The surface this nanobody covers on its target, a lipocalin family protein from Bacteroides, is a stretch of beta strands bearing hydrophobic and charged side chains, bordered by a largely acidic loop. All structures and outcomes here are computed, with nothing measured in a lab.

The target sequence is: MRTIISIILFCLCCSINAQTNTTSSNLLVGTWTFTDNESEKADDCFTKYRFVFQQDNKCSYWHDIGRISTGKSNYHRLIFEGLYDYQNIKKEIIIYINGDKDDILKIIIIKLSNDILIISDEAGNQMNLHKEQ

The starting nanobody is: EVQLVESGGGVVQPGGSLRLSCAASGFDIWPYNMSWVRQAPGKGPEWVSSISSNGKTILYADSVKGRFTISRDNSKNTLYLQMNSLRPEDTALYYCARDYRALGDRFLDVSSQGTLVTVSS

Backbone model:
């Protein structure tokens, strides 16, 4: 299990223009979510995991936390932001957290369509995301 | 304003005990997994223990298993660390953190000053 520790408040200025691969039809660009209400959550608690990928190669990852009884998310927490490199041939997304080339999250794309994004890490932990419109 | 404030640190002899508290204000802890992190002088941060939002899944670093006990009281908006059989190598600044997952990775959001624990004879 890898633990990434952030002791300092996120202060991200992502002004660097990364080359985008627009020939991949921009399928990745958008907002992708998965809602988790597994047995480890407090009763009446869900977490919606939200990846946002922008055309300017900026990205962010959020937890939206809410109550199952109301279906409403009351907490929207930014976990990280950064720049991403979509490597279509390798079926990978490389995220540079805070734009830091030494702080990398490597994501393997299992499936990417107009409305489904299935991703994993190298250890096989998987997340099945749907696109929000 | 969102704050996590640790307390209960101090100086203690080897074999002693301390109980750390982490009180949250400006937000509720009940939906979050929570962790304790420590930083010894001249070293990088080290994960110590985690507890799930419902309190049922608890993990410890090998170096503290059997000696430390993490707990939470969501009604008091507070996280605890009971530290027994303290050793000099437990000397560190102790922080509490919100514990977020991204696939198999954990992101520990430390936004506090911590509480100092010194174990010396």
């Amino acid at each position: 299990m890898r633990t990434i520790i952030s002791i300092i408040l996120f202060c991200l200025c992502c002004s660097i223009n990364a080359q985008t691969n627009t020939t991949s039809s921009n399928l990745l660009v958008g907002t992708w979510t998965f809602t988790d209400n597994e047995s480890e959550k407090a009763d009446d608690c869900f977490t919606k995991y939200r990846f946002v990928f922008q055309q300017d190669n900026k990205c962010s990852y959020w937890h939206d936390i809410g109550r199952i009884s109301t279906g409403k998310s009351n907490y929207h927490r930014l976990i990280f932001e950064g720049l991403y490199d979509y490597q279509n041939i390798k079926k990978e997304i490389i995220i540079y957290i805070n734009g830091d080339k030494d702080d990398i999250l490597k994501i393997i794309i299992i499936k990417l369509s107009n409305d489904i994004l299935i991703i994993s890490d190298e250890a096989g932990n998987q997340m099945n995301l749907h696109k929000e419109q | 304003e969102v704050q996590l404030v640790e307390s209960g640190g101090g100086v203690v002899q080897p074999g002693g005990s301390l109980r750390l508290s982490c009180a949250a204000s400006g937000f509720d802890i009940w939906p979050y997994n929570m962790s304790w992190v420590r930083q010894a002088p001249g070293k990088g941060p080290e994960w110590v223990s985690s507890i799930s939002s419902n309190g049922k899944t608890i993990l410890y670093a090998d170096s503290v298993k059997g000696r430390f006990t993490i707990s939470r009281d969501n009604s008091k908006n507070t996280l605890y660390l009971q530290m027994n059989s303290l050793r000099p190598e437990d000397t560190a600044l102790y922080y509490c953190a919100r514990d977020y997952r991204a696939l198999g990775d954990r992101f520990l959001d430390v936004s506090s000053q911590g509480t100092l624990v010194t174990v010396s004879s």

Numbering runs sequentially along each chain, with no antibody scheme. At the start, the binder's first two variable loops lie around the target's E40, A42, I65 and Y75, while its long third loop meets both the strands and the target's N-terminal segment. Each round mutates the current lead, the best design so far.

If we make A102V and L108Y, do we lose affinity? Yes, predicted affinity falls sharply. In the lead, binder A102 rests against target Y61, while binder L108 touches target T3 and I5 and pairs its backbone with I4 and S6. The variant cannot be placed reliably. Added bulk may be responsible, but the two mutations are not separated.

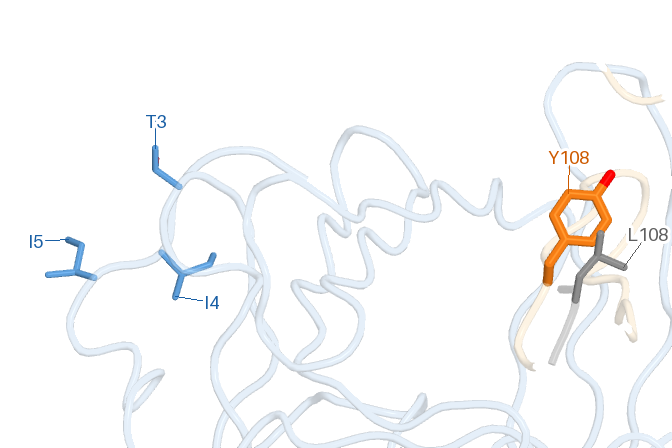
L108Y is shown with the old side chain gray, the new one orange, and target T3, I4 and I5 blue. In every panel, a dashed line is a polar contact in that particular model; some don't hold up in repeat predictions, and the text doesn't count them.

If W30L and R106M were the only differences from the current lead, would binding remain the same? No, it is predicted to decrease greatly. Binder W30 lies against target A42, C45 and R67, and binder R106 makes backbone hydrogen bonds with target R2 and I4. No dependable complex emerges, and either mutation could be the cause.

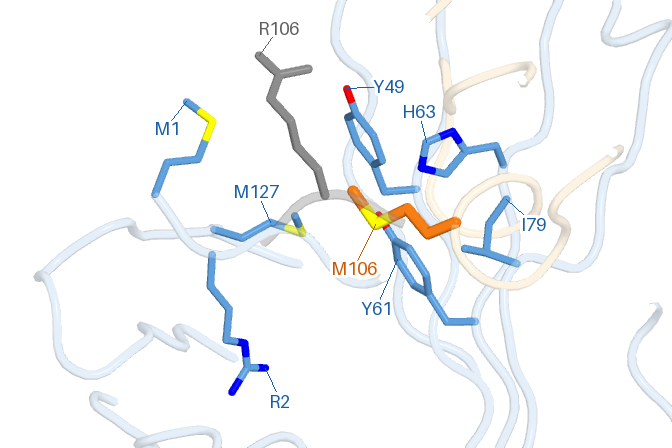
R106M is overlaid on the earlier pose near target M1, R2, Y61 and H63.

Is D109E likely to be harmful to binding? Yes, it is predicted to be very harmful. Binder D109 forms a salt bridge with target R77. Glutamate keeps the charge and adds just one methylene, yet the binder's position becomes uncertain. The contacts do not explain why.

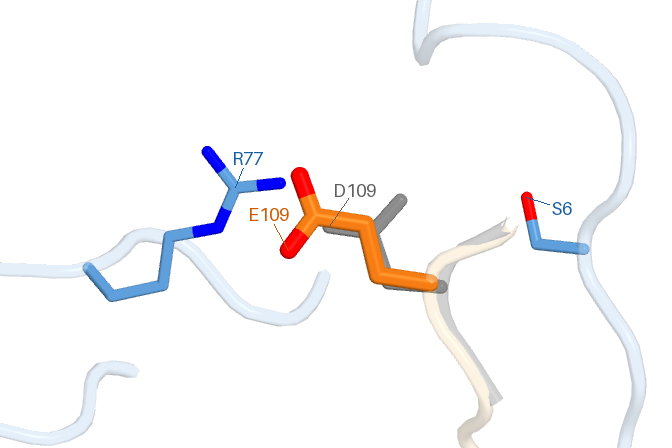
D109E is overlaid on the earlier pose beside target S6 and R77.

True or false: F107D strengthens binding to the target? False; modelled binding gets much weaker. Binder F107 sits among target I4, I79, F80 and I97, all hydrophobic, and the variant finds no convincing fit. Aspartate probably fails to cover this patch, and burying its charge would be costly.

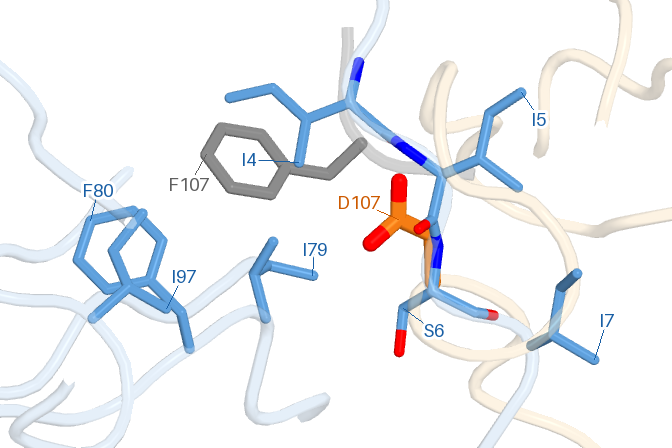
F107D is superimposed on the earlier pose among target I4, I79, F80 and I97.

How would you characterise the effect of W30K? It is strongly unfavourable: predicted binding suffers. The binder's tryptophan offers a broad face to target A42, C45 and R67, whereas lysine yields no trustworthy arrangement. A thin, flexible chain plausibly replaces the ring poorly, especially when it brings positive charge near an arginine.

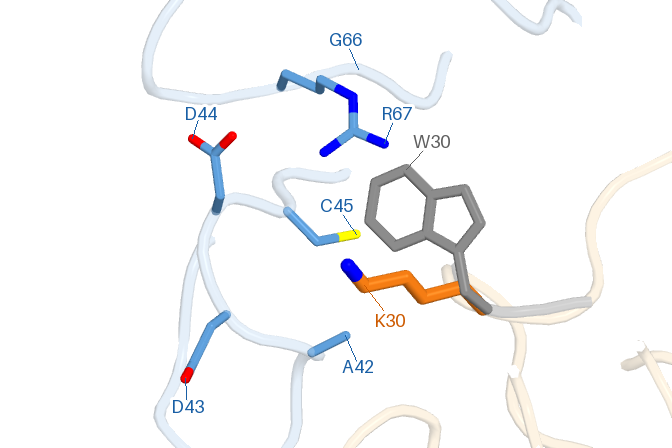
W30K is laid onto the earlier pose near target A42, C45 and R67.

Could V110I cost the binder some of its grip? No, the predicted grip tightens. Binder V110 makes a backbone hydrogen bond with target S6; isoleucine instead leans against target I5. Its extra carbon may improve the hydrophobic fit there. V110I is carried forward in the new lead.

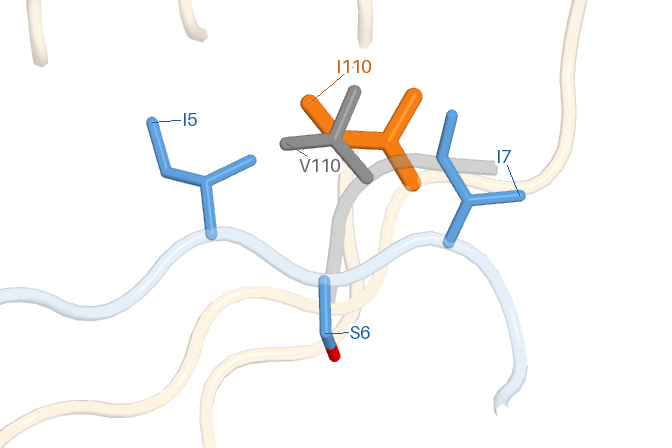
V110I is shown beside target I5, S6 and I7.

If we make F107N, do we lose affinity? Yes, computed affinity drops steeply. Without the phenyl ring against target I4, I79, F80 and I97, the binder has no clear placement. Asparagine is neutral, so charge alone cannot explain the losses at this position. Both it and aspartate are probably too small and polar for the patch.

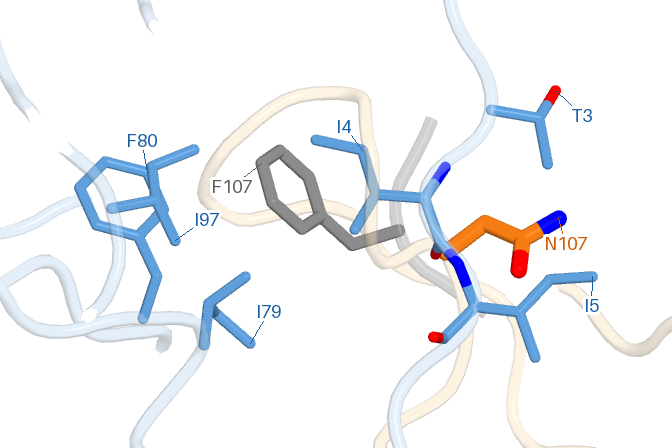
F107N is overlaid on the earlier pose among target I4, I79, F80 and I97.

If D28N and I110V were the only changes, would binding remain the same? No, a large decrease is expected. In the current lead, binder D28 hydrogen-bonds to target Y75 and binder I110 touches target I5. The variant's contacts are too uncertain to read. Since it amounts to the starting design plus D28N, and that design does settle on the target, the aspartate appears to matter.

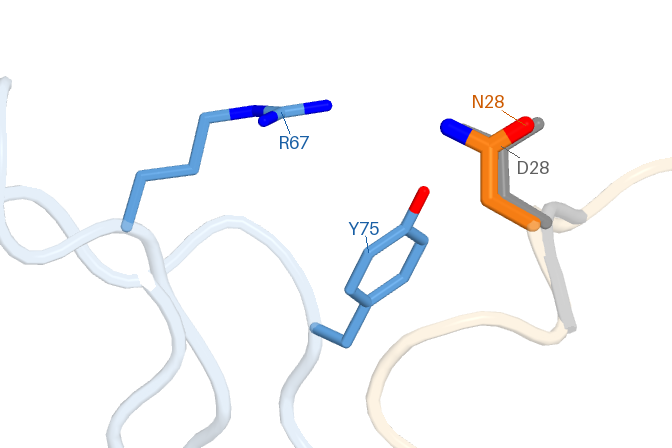
D28N is overlaid on the earlier pose beside target R67 and Y75.

Are Y32R and Y100A together likely to harm binding? Yes, the predicted harm is severe. Binder Y32 contacts target I65, and binder Y100 lies across target H63, R77 and I79. Removing both rings probably strips away useful packing, though the resulting complex is too uncertain to show how, and neither mutation is tested alone.

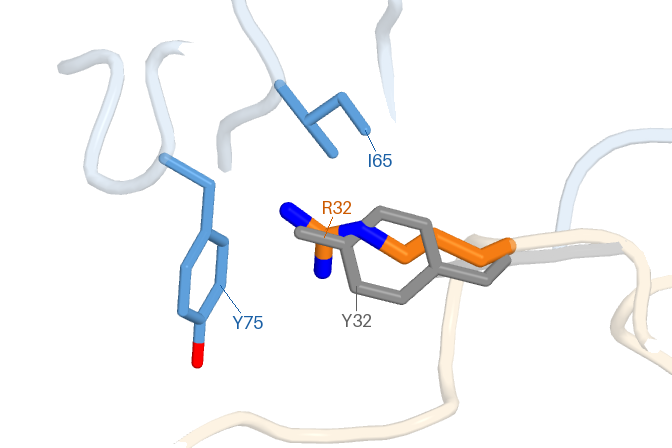
Y32R is superimposed on the earlier pose near target I65 and Y75.

True or false: F107D with D109A strengthens binding? False; computed binding gets far weaker. In the current lead, binder F107 covers its hydrophobic patch, while binder D109 bridges to target R77 and touches I8. No reliable fit remains. F107D was already damaging alone, so this round says little about the alanine.

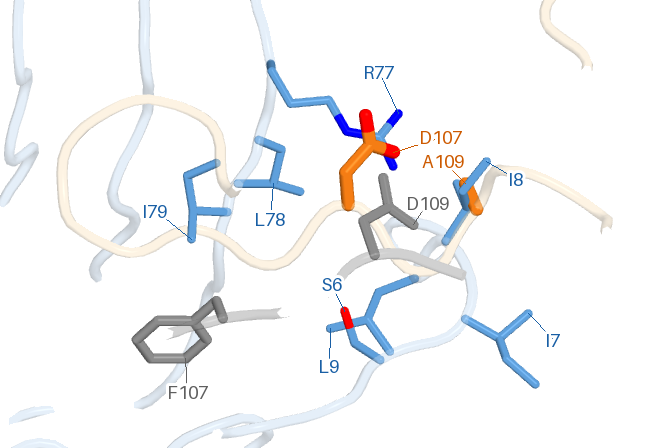
F107D and D109A are laid onto the earlier pose near target I8, R77 and I79.

How would you characterise W30Y combined with L103R? The pair is very unfavourable: modelled binding suffers. In the lead, binder W30 meets target A42, D44, C45 and R67, and binder L103 nestles against target I119, S120, D121, N125, Q126 and M127. The variant does not settle convincingly. Tyrosine may cover too little, or arginine may be too long and polar for the leucine's place, but their effects cannot be told apart.

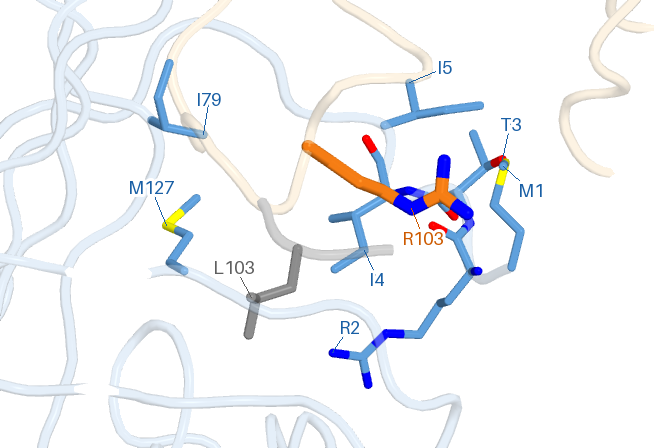
L103R is overlaid on the earlier pose with target R2, I4, I79 and M127.

Could N54W and D105E cost the binder some of its grip? Yes, the predicted grip loosens greatly. Binder N54 hydrogen-bonds to the backbone of target S39 and rests against E40 and K41, while binder D105 forms a salt bridge with target R2. Where the variant sits is unclear. Tryptophan might crowd the target's loop, though the longer acid could also contribute.

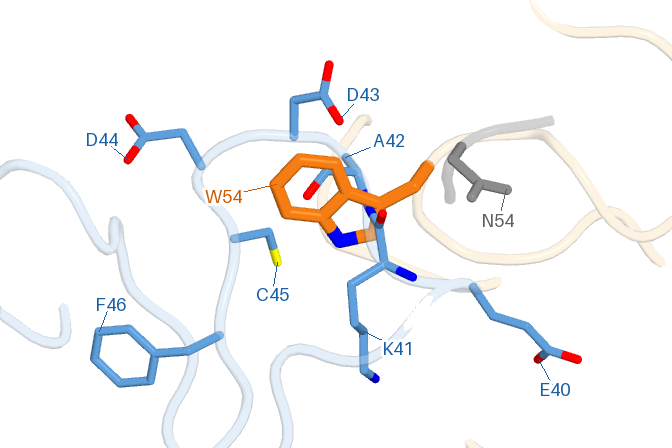
N54W is superimposed on the earlier pose beside target E40, K41 and A42.

If we make I58T and D105R, do we lose affinity? No, we gain a great deal of predicted affinity. Binder position 58 has no lasting target contact with either side chain. At 105, aspartate pairs with target R2, whereas arginine forms a salt bridge with target D103, hydrogen-bonds to the backbone of target I104 and lies against target L105. Meanwhile, binder R106 lets go of target R2, T3 and I4.

This part of the loop thus trades the N-terminal segment for a strand, which may be a firmer anchor. The contacts point to the arginine, but without separate variants a contribution from I58T cannot be excluded. Both mutations join V110I in the current lead.

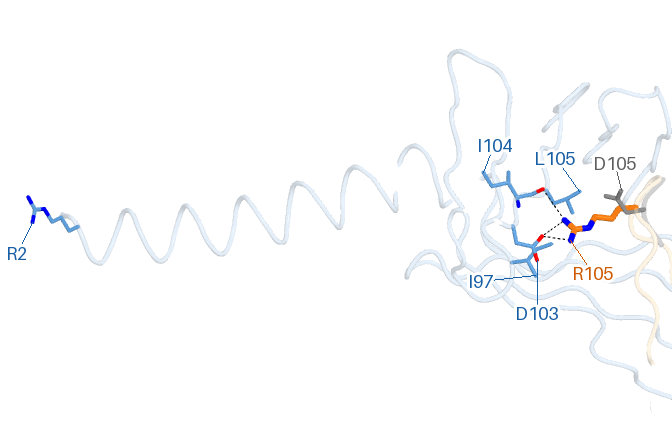
D105R is shown with target R2, I97, D103, I104 and L105.

If G104E and F107R were the only differences from the current lead, would binding remain the same? No, it is expected to decrease sharply. The backbone of binder G104 hydrogen-bonds to target D121, and binder F107 now covers target I79, F80 and I97. The variant yields no dependable structure. Either mutation could be responsible, since one brings an acid near an acid and the other brings a charge to a hydrophobic patch.

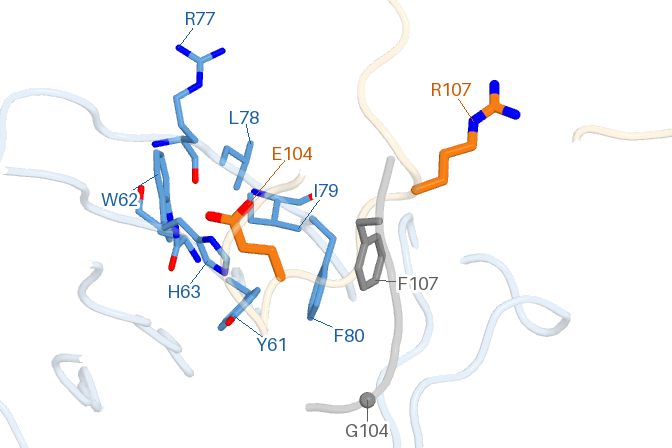
F107R and G104E are laid onto the earlier pose with target Y61, H63, R77, I79 and F80.

Is D109E, made in the current lead, likely to be harmful to binding? No, it is predicted to be beneficial. Here binder D109 only grazes target R77, and the longer glutamate makes a salt bridge with it. Binder Y32 also gains contact with target Y75. When this same mutation did badly, aspartate already formed the bridge, so the extra reach may help only once a gap has opened. D109E is carried forward.

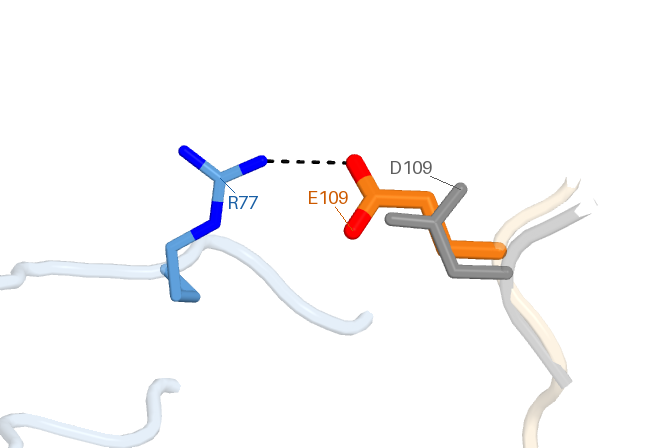
D109E is shown beside target R77.

The best design of the series carries I58T, D105R, D109E and V110I. Its predicted binding is far better than that of the start, and its interface is modelled with confidence.

Its sequence is: EVQLVESGGGVVQPGGSLRLSCAASGFDIWPYNMSWVRQAPGKGPEWVSSISSNGKTTLYADSVKGRFTISRDNSKNTLYLQMNSLRPEDTALYYCARDYRALGRRFLEISSQGTLVTVSS

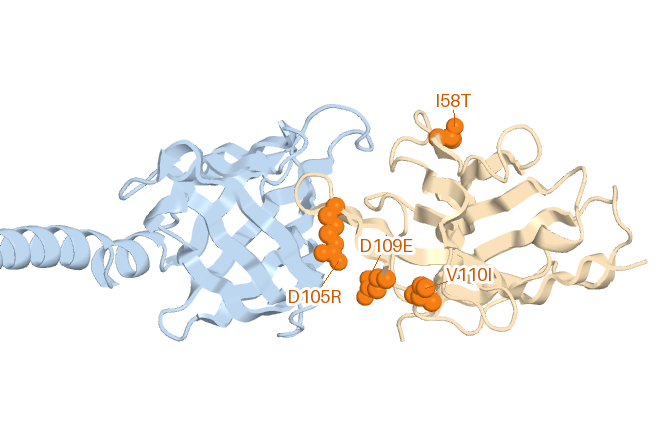
The whole final complex is shown with the target pale blue, the binder pale orange, and the side chains that differ from the start as orange spheres.

What, then, does this target want from a binder? The predictions favour a third loop that covers the strands with aromatic and hydrophobic side chains: binder F107 on target I79, F80 and I97, binder Y100 across target H63, R77 and I79, and binder L103 beside target I119 and M127. In the first loop, they favour the broad ring of W30, alongside D28, P31 and Y32 around target I65 and Y75. Small polar residues at binder 53, 54 and 57 supply hydrogen bonds around target E40. The cases for F107 and W30 are the firmest of these, because each is mutated alone.

Charges do best where they reach a partner, as binder R105 does with target D103 and an acid at binder 109 does with target R77, though the preferred length of that acid depends on the rest of the design. Isoleucine at binder 110 helps when introduced, but the final interface has no steady contact with the target's N-terminal segment. The predictions argue against polar or charged residues at binder 107 and against replacing W30 or D28. More tentatively, since the evidence comes from paired mutations, they discourage added bulk at binder 54, 102 and 104.